# Reshaping a nanobody against a TusA-related sulfurtransferase

The target is a TusA-related sulfurtransferase from Eubacteriales, or one domain of it: MIQRRMTLDHPIGLHDVRKVVERIKNIGEGEELVIQMSSQDSFRAEGIFSVLDKKDYQWTAKGGHDGNDYYIVARKR

The starting binder is a nanobody: QVQLVESGGGLVQAGGSLRLSCAASRRISDFFMMAWFRQAPGKEREFVAKIVITPGYTTYGDSVKGRFTISRDNAEYLVYLQMDSLKPEDTAVYYCAADRKLTSSTRAEDFDYWGQGTQVTVSS

Predicted structure:
């Protein structure tokens, strides 16, 4: 499994959803995209979940060890 | 020990509305996702609606999209399913489910906690 990474700067907004859309196009079989953001932005992540679901990507989400970060890991379904 | 208890089911005429509630024995913030499923006689459980508790992101099965709304209370002990424009096809036992893993899954097999169900019957 090859991990590709991107980091979204706080505060996240609509332009970050567009960045995810553009980046996820390059994620193929055997790859996953790790989207890192501030834990303070987790309540703003709806657009990211929505675009992943609409594009038929499976995802998991989790917080970081120190509670400062939030991660969404996406794979082609 | 986690218990989920559904309520609000009953008999309603087609075109009517019902609101189901799911009461959790613990704060719903202990779960990352909660969902409603339904099961008609002789069929497998069908995904109805899911909420990712934070940020409150909701998804719906195609057959209920636009008619049903999942929500939660601010105290995080209750999850609701508002059912509008009910059809006879919505007749089923409705189950509340929850899971501590936050995933995109809508499969019943991926939820660890289940209520006992509440019957909804929609008459023509």
């Amino acid at each position: 499994m090859i991990q590709r990474r991107m980091t979204l700067d706080h505060p996240i907004g609509l332009h970050d959803v567009r960045k995810v859309v553009e980046r996820i196009k390059n994620i193929g079989e055997g790859e996953e995209l790790v989207i890192q953001m501030s834990s303070q932005d987790s309540f703003r992540a709806e657009g990211i979940f929505s675009v992943l679901d609409k594009k038929d990507y499976q995802w998991t989400a989790k917080g970081g060890h120190d509670g400062n970060d939030y991660y969404i890991v996406a794979r082609k379904r | 020990q986690v218990q989920l208890v559904e309520s609000g089911g009953g008999l309603v005429q087609a075109g009517g509305s019902l609101r189901l509630s799911c009461a959790a024995s613990r704060r719903i913030s202990d779960f990352f996702m909660m969902a409603w499923f339904r099961q008609a006689p002789g069929k497998e459980r069908e995904f109805v609606a899911k909420i990712v508790i934070t940020p409150g992101y909701t998804t719906y099965g195609d057959s209920v999209k636009g008619r049903f709304t999942i929500s939660r209370d601010n105290a995080e002990y209750l999850v609701y399913l508002q059912m509008d424009s009910l059809k006879p096809e919505d007749t089923a036992v409705y189950y509340c489910a929850a899971d501590r893993k936050l995933t995109s899954s809508t499969r019943a097999e991926d939820f660890d906690y289940w209520g006992q169900g509440t019957q909804v019957t929609v008459s023509s």

The site combines a target helix, carrying E46, F49, S50 and D53, with a strand running through Q58, W59, T60 and A61. The nanobody's CDR2 loop lies against the helix, while CDR3 pairs with the strand through backbone hydrogen bonds. Numbering is sequential along each chain, and "position" always refers to the binder. All structures and binding effects here are computed, with nothing measured at the bench.

## 1. Positions 101 and 102

What follows from K to G at position 101 and L to P at position 102? The lysine has no lasting contact, while the leucine touches target A61 and bonds to its backbone.

Predicted affinity decreases sharply, and no reliable complex emerges. Both swaps alter backbone flexibility, so either could be responsible.

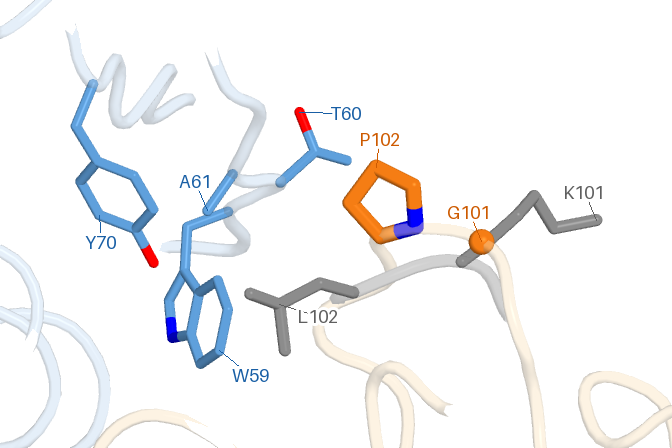
The swaps to G101 and P102 overlaid on the earlier pose, with old side chains gray, new ones orange, and target W59, T60, A61 and Y70 blue. Each close-up shows one of several predicted models, with close polar atoms joined by dashes; the text counts only contacts that most of the models share.

## 2. Position 101

What does K to G at position 101 do alone, given that the lysine has no steady partner?

Predicted binding is reduced, and the binder's placement becomes uncertain. Lost contacts cannot explain this, but glycine may loosen the loop beside the strand pairing.

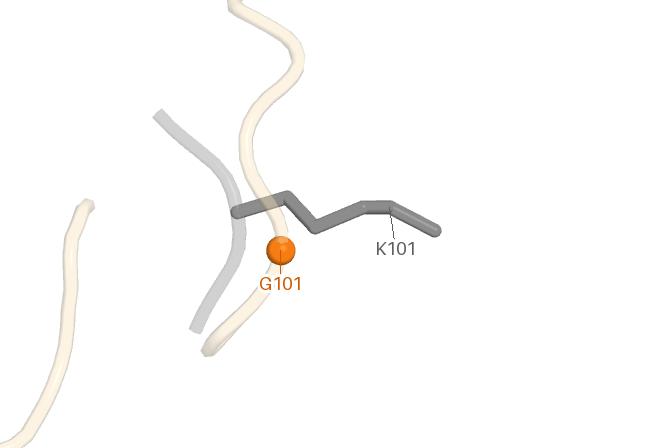
The swap to G101 overlaid on the earlier pose, with no target residue near enough to draw.

## 3. Positions 102 and 103

How about L to I at position 102 and T to A at position 103, which touch target A61 and T60 respectively?

The pair is predicted to be harmful, leaving no clear binding mode. Branching near the backbone might disturb the pairing, or alanine might offer T60 too little surface.

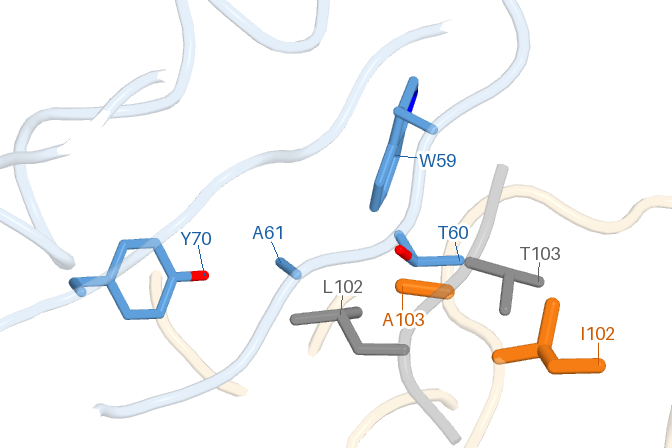
The swaps to I102 and A103 on the earlier pose, beside target W59, T60 and A61.

## 4. Position 54

Binder T54 rests against target S42. What happens with T to W at position 54?

Predicted binding is greatly reduced, with no dependable docking. The indole is probably too bulky for this end of the helix.

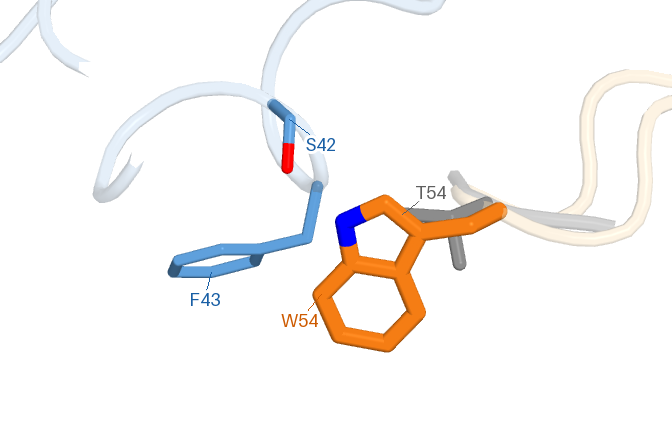
The swap to W54 on the earlier pose, near target S42 and F43.

## 5. Positions 55 and 57

Binder P55 touches target F43, E46 and F49, while binder Y57 lies along target E46, F49, S50 and D53, hydrogen-bonding to D53. What about P to L at position 55 with Y to F at position 57?

Predicted affinity falls steeply, and the complex is poorly defined. Phenylalanine lacks the hydroxyl for that bond, and leucine may crowd the helix.

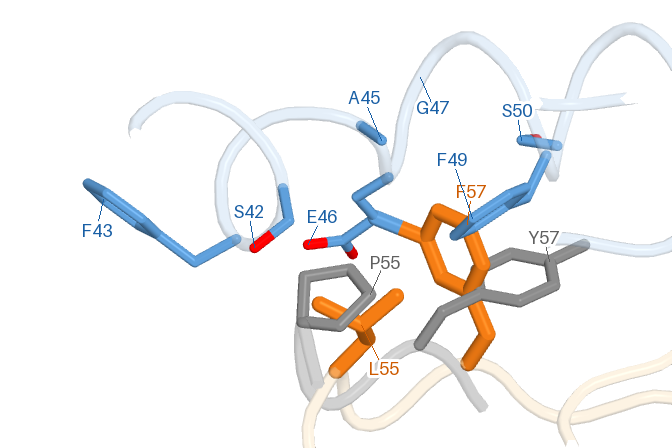
The swaps to L55 and F57, with target F43, E46, F49 and S50.

## 6. Positions 32 and 102

Binder F32 makes no steady contact, and binder L102 meets target A61. What comes of F to L at position 32 with L to P at position 102?

Predicted binding is improved, and this candidate replaces the starting design as the current lead. The proline keeps the backbone bond to target A61 and also reaches W59, while binder K101 now touches target T60. Proline can still accept a hydrogen bond through its carbonyl, and its ring may steady the loop. Binder L32 has no lasting contact, though it could contribute indirectly.

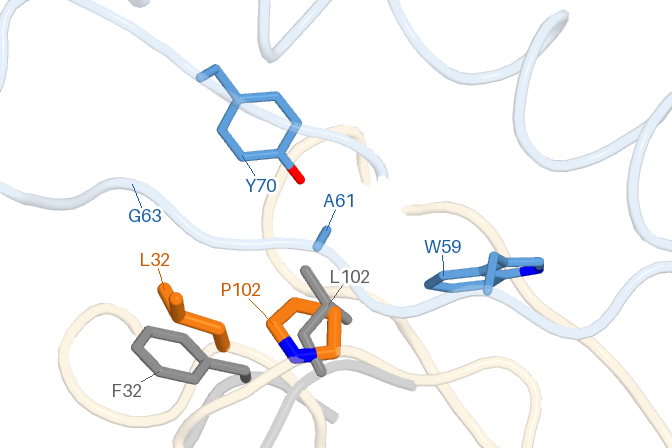
The swaps to L32 and P102, with target W59, A61, G63 and Y70.

## 7. Positions 55 and 101

How does the new lead take P to L at position 55 and K to R at position 101? The proline sits against target F43, E46 and F49, the lysine against T60.

The combination is predicted to be very harmful and yields no trustworthy placement. Crowding by leucine is again plausible, but arginine cannot be cleared.

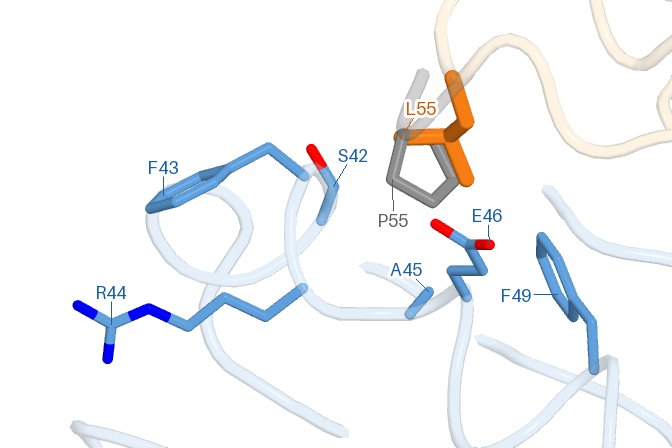
The swap to L55, with target F43, E46 and F49.

## 8. Positions 55 and 104

Binder S104 touches target Q58 and W59 and hydrogen-bonds to the W59 backbone. What if S to F at position 104 accompanies P to L at position 55, over the helix?

A large decrease in predicted affinity follows, without a settled complex. Phenylalanine puts a large ring where a small hydroxyl sits close to the strand, possibly adding to any strain from leucine.

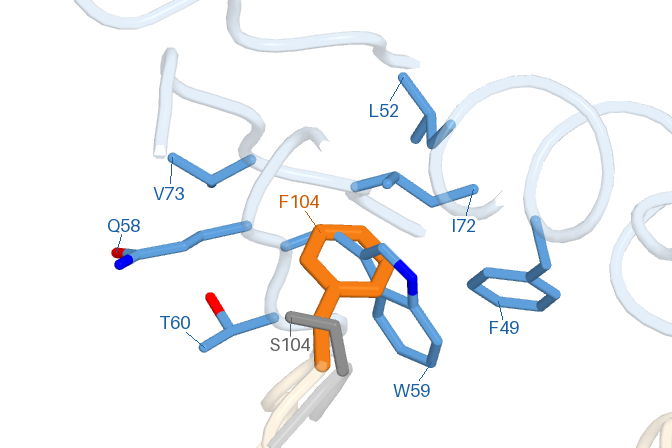
The swap to F104 on the earlier pose, near target F49, Q58 and W59.

## 9. Positions 57 and 102

What of Y to G at position 57, where tyrosine spans the target helix, and P to T at position 102, where proline meets target W59 and A61?

Predicted binding is much weaker, and the orientation is unresolved. Glycine gives up both ring and hydroxyl, a likely cost, while threonine may relax CDR3.

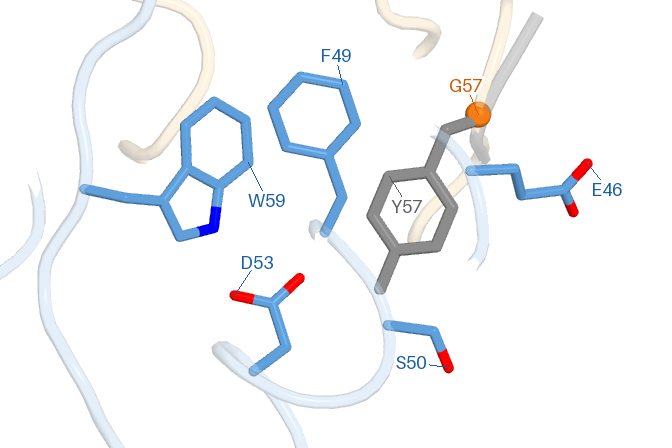
The swap to G57 on the earlier pose, facing target E46, F49, S50 and D53.

## 10. Positions 54 and 55

In the current lead, binder T54 touches target S42 and F43, and binder P55 touches target F43, E46 and F49. Where do T to S at position 54 and P to A at position 55 take us?

Predicted affinity increases, and both swaps join the lead. Serine keeps target S42 and alanine keeps E46 and F49, but both leave F43, and binder V52 leaves target W59. The contacts alone do not explain the gain; perhaps smaller residues let CDR2 settle with less strain.

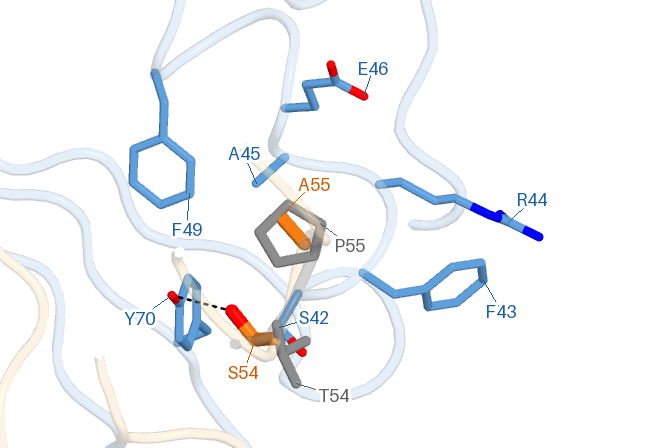
The swaps to S54 and A55, with target S42, F43, E46 and F49.

## 11. Positions 102 and 104

Binder P102 and S104 bond to the backbones of target A61 and W59 respectively. What results from P to Q at position 102 and S to T at position 104?

Predicted binding is strongly reduced, with no convincing arrangement. Glutamine may leave the loop too mobile, or threonine's extra methyl may crowd the strand.

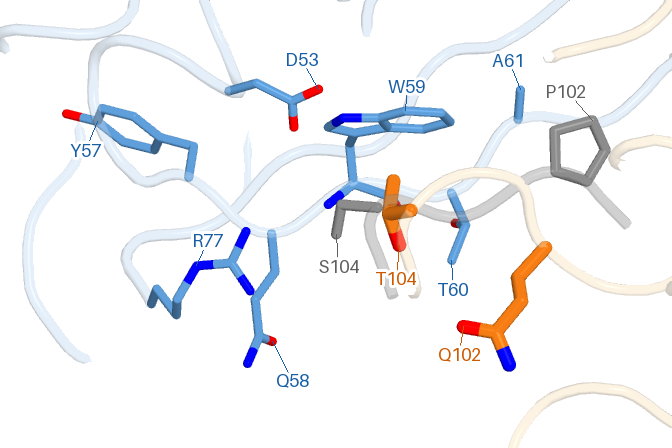
The swaps to Q102 and T104 on the earlier pose, along target Q58, W59, T60 and A61.

## 12. Position 104

And S to L at position 104 alone, where serine lies against target Q58 and W59?

This single swap is predicted to be very harmful, and the binder finds no secure placement. Serine's small size, its hydrogen-bonding hydroxyl, or both appear to matter.

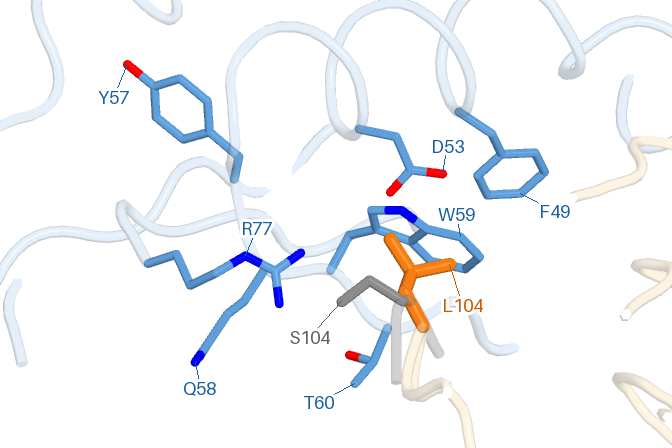
The swap to L104 on the earlier pose, near target Q58, W59 and R77.

## 13. Positions 31 and 57

Binder F31 now touches target Y70, and binder Y57 still bonds to target D53. How do F to I at position 31 and Y to D at position 57 fare?

Predicted affinity drops greatly, leaving the docking in doubt. Both aromatic rings are gone, and aspartate would probably be repelled by target E46 and D53.

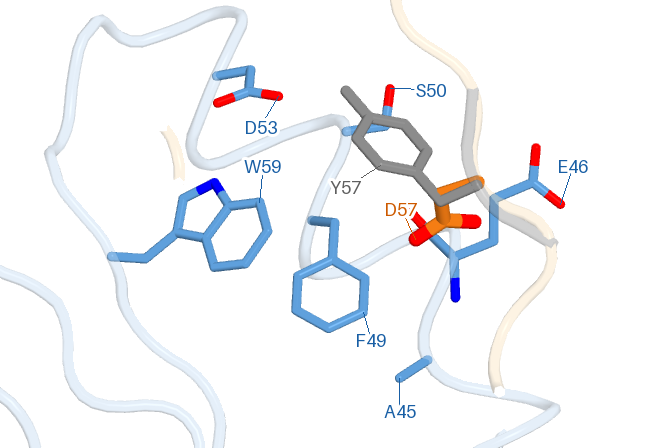
The swap to D57 on the earlier pose, facing target E46, F49 and D53.

## 14. Positions 55 and 102

Binder A55 meets target E46 and F49, and binder P102 meets target W59 and A61. What do A to V at position 55 and P to W at position 102 bring?

Predicted binding is far poorer. Valine keeps alanine's partners and tryptophan keeps the bond to target A61, but tryptophan misses target W59, and binder V52 loses its contact with target F49. The added bulk may shift the loops out of their close fit.

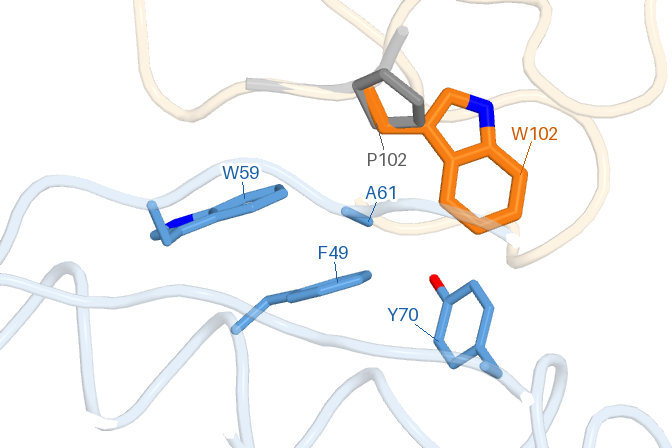
The swap to W102, with target F49, W59, A61 and Y70.

## 15. Position 99

Binder D99 has no steady partner on the target. What does D to R at position 99 do?

The swap is predicted to be helpful and enters the current lead. Arginine makes no lasting contact either, but binder K101 gains target K62, and binder T103 trades its contact with target T60 for a hydrogen bond to the W59 backbone. The charge reversal seems to act indirectly, perhaps by reshaping CDR3.

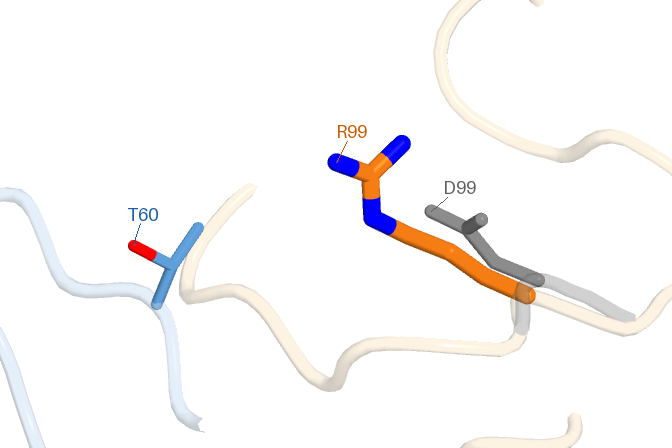
The swap to R99, with target T60.

## 16. Positions 57 and 103

What about Y to T at position 57 and T to G at position 103, whose present residues bond to target D53 and the W59 backbone respectively?

Predicted affinity decreases heavily, and no firm binding mode remains. Threonine is probably too short to span the helix, and glycine may slacken CDR3.

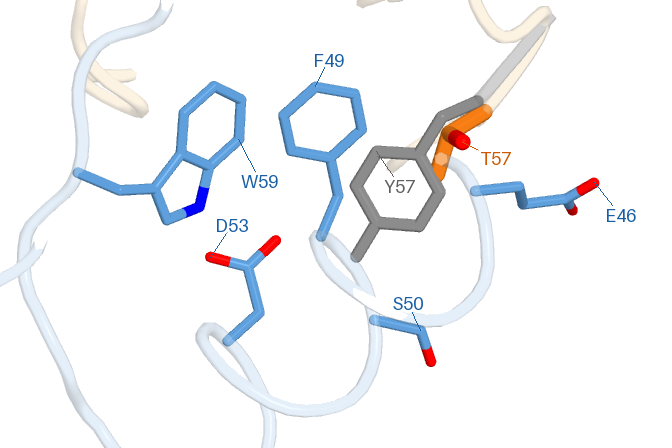
The swap to T57 on the earlier pose, near target E46, F49, S50 and D53.

## 17. Positions 55 and 102

Binder A55 now touches only target F49, while binder P102 holds target W59 and A61. What if A to P at position 55 and P to L at position 102 restore the starting residues?

The reversal is predicted to be very harmful, with no reliable complex. Both residues fit in the starting design, so their value apparently depends on the surrounding sequence.

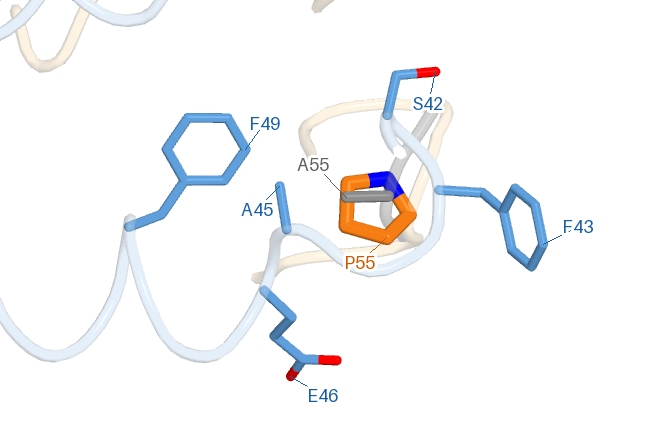
The swap to P55, with target S42, F43, E46 and F49.

## 18. Positions 57 and 102

How does Y to T at position 57, along the target helix, combine with P to M at position 102, beside target W59 and A61?

Predicted binding is severely reduced, and placement is uncertain. Every candidate lacking this tyrosine fares badly, which suggests it matters, although each carries a second swap.

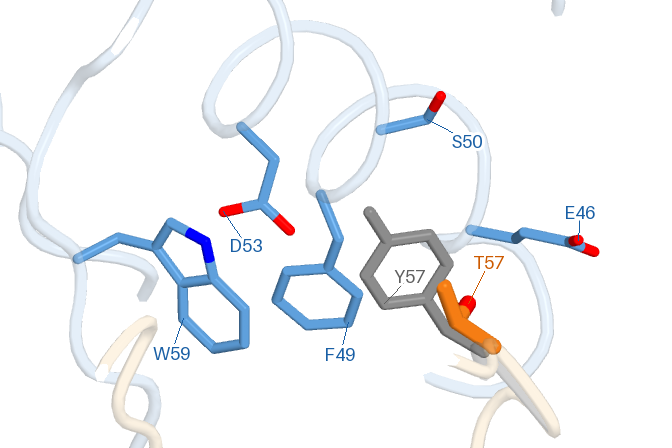
The swap to T57 on the earlier pose, beside target F49, D53 and W59.

## 19. Position 103

Binder T103 hydrogen-bonds to the backbone of target W59. What is the effect of T to W at position 103?

Predicted affinity decreases sharply, with no well-defined complex. The indole probably cannot fit where a small polar side chain approaches the strand.

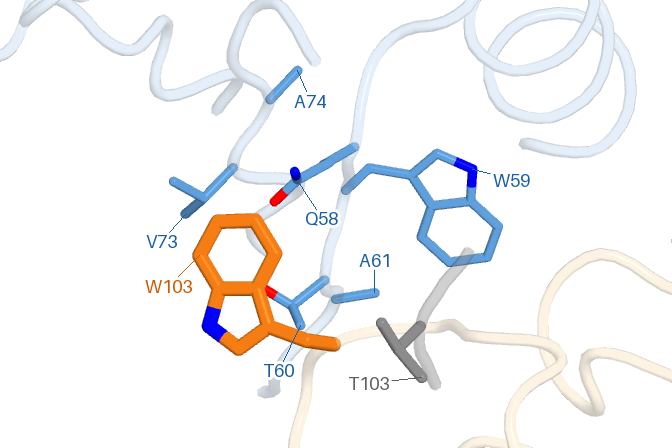
The swap to W103 on the earlier pose, near target Q58, W59, T60 and A61.

## What this target asks of a binder

The best design is candidate 15, carrying L32, S54, A55, R99 and P102: QVQLVESGGGLVQAGGSLRLSCAASRRISDFLMMAWFRQAPGKEREFVAKIVISAGYTTYGDSVKGRFTISRDNAEYLVYLQMDSLKPEDTAVYYCAARRKPTSSTRAEDFDYWGQGTQVTVSS

Its predicted binding is far better than the starting design's, and its interface is modelled with confidence.

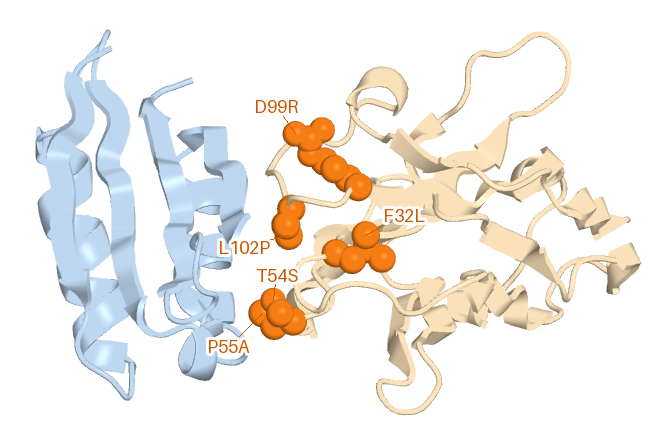
The whole final complex, with the target pale blue, the binder pale orange, and side chains that differ from the start as orange spheres.

Along the target strand, the predictions favor backbone pairing from binder P102 to target A61 and from binder S104 to target W59, with a small polar threonine at position 103. They also favor lysine at position 101, against target K62, and arginine at position 99, which seems to help indirectly.

Over the helix, they favor tyrosine at position 57, covering target E46, F49 and S50 and bonding to D53. Compact residues suit its neighbors: serine at position 54 against target S42, and valine and alanine at positions 52 and 55 against target F49. Binder F31 adds an aromatic contact with target G63 and Y70.

Single swaps argue against bulk at positions 54, 103 and 104, and against glycine at position 101. Paired swaps suggest, less directly, avoiding larger residues at position 55 and any replacement of binder Y57 or P102.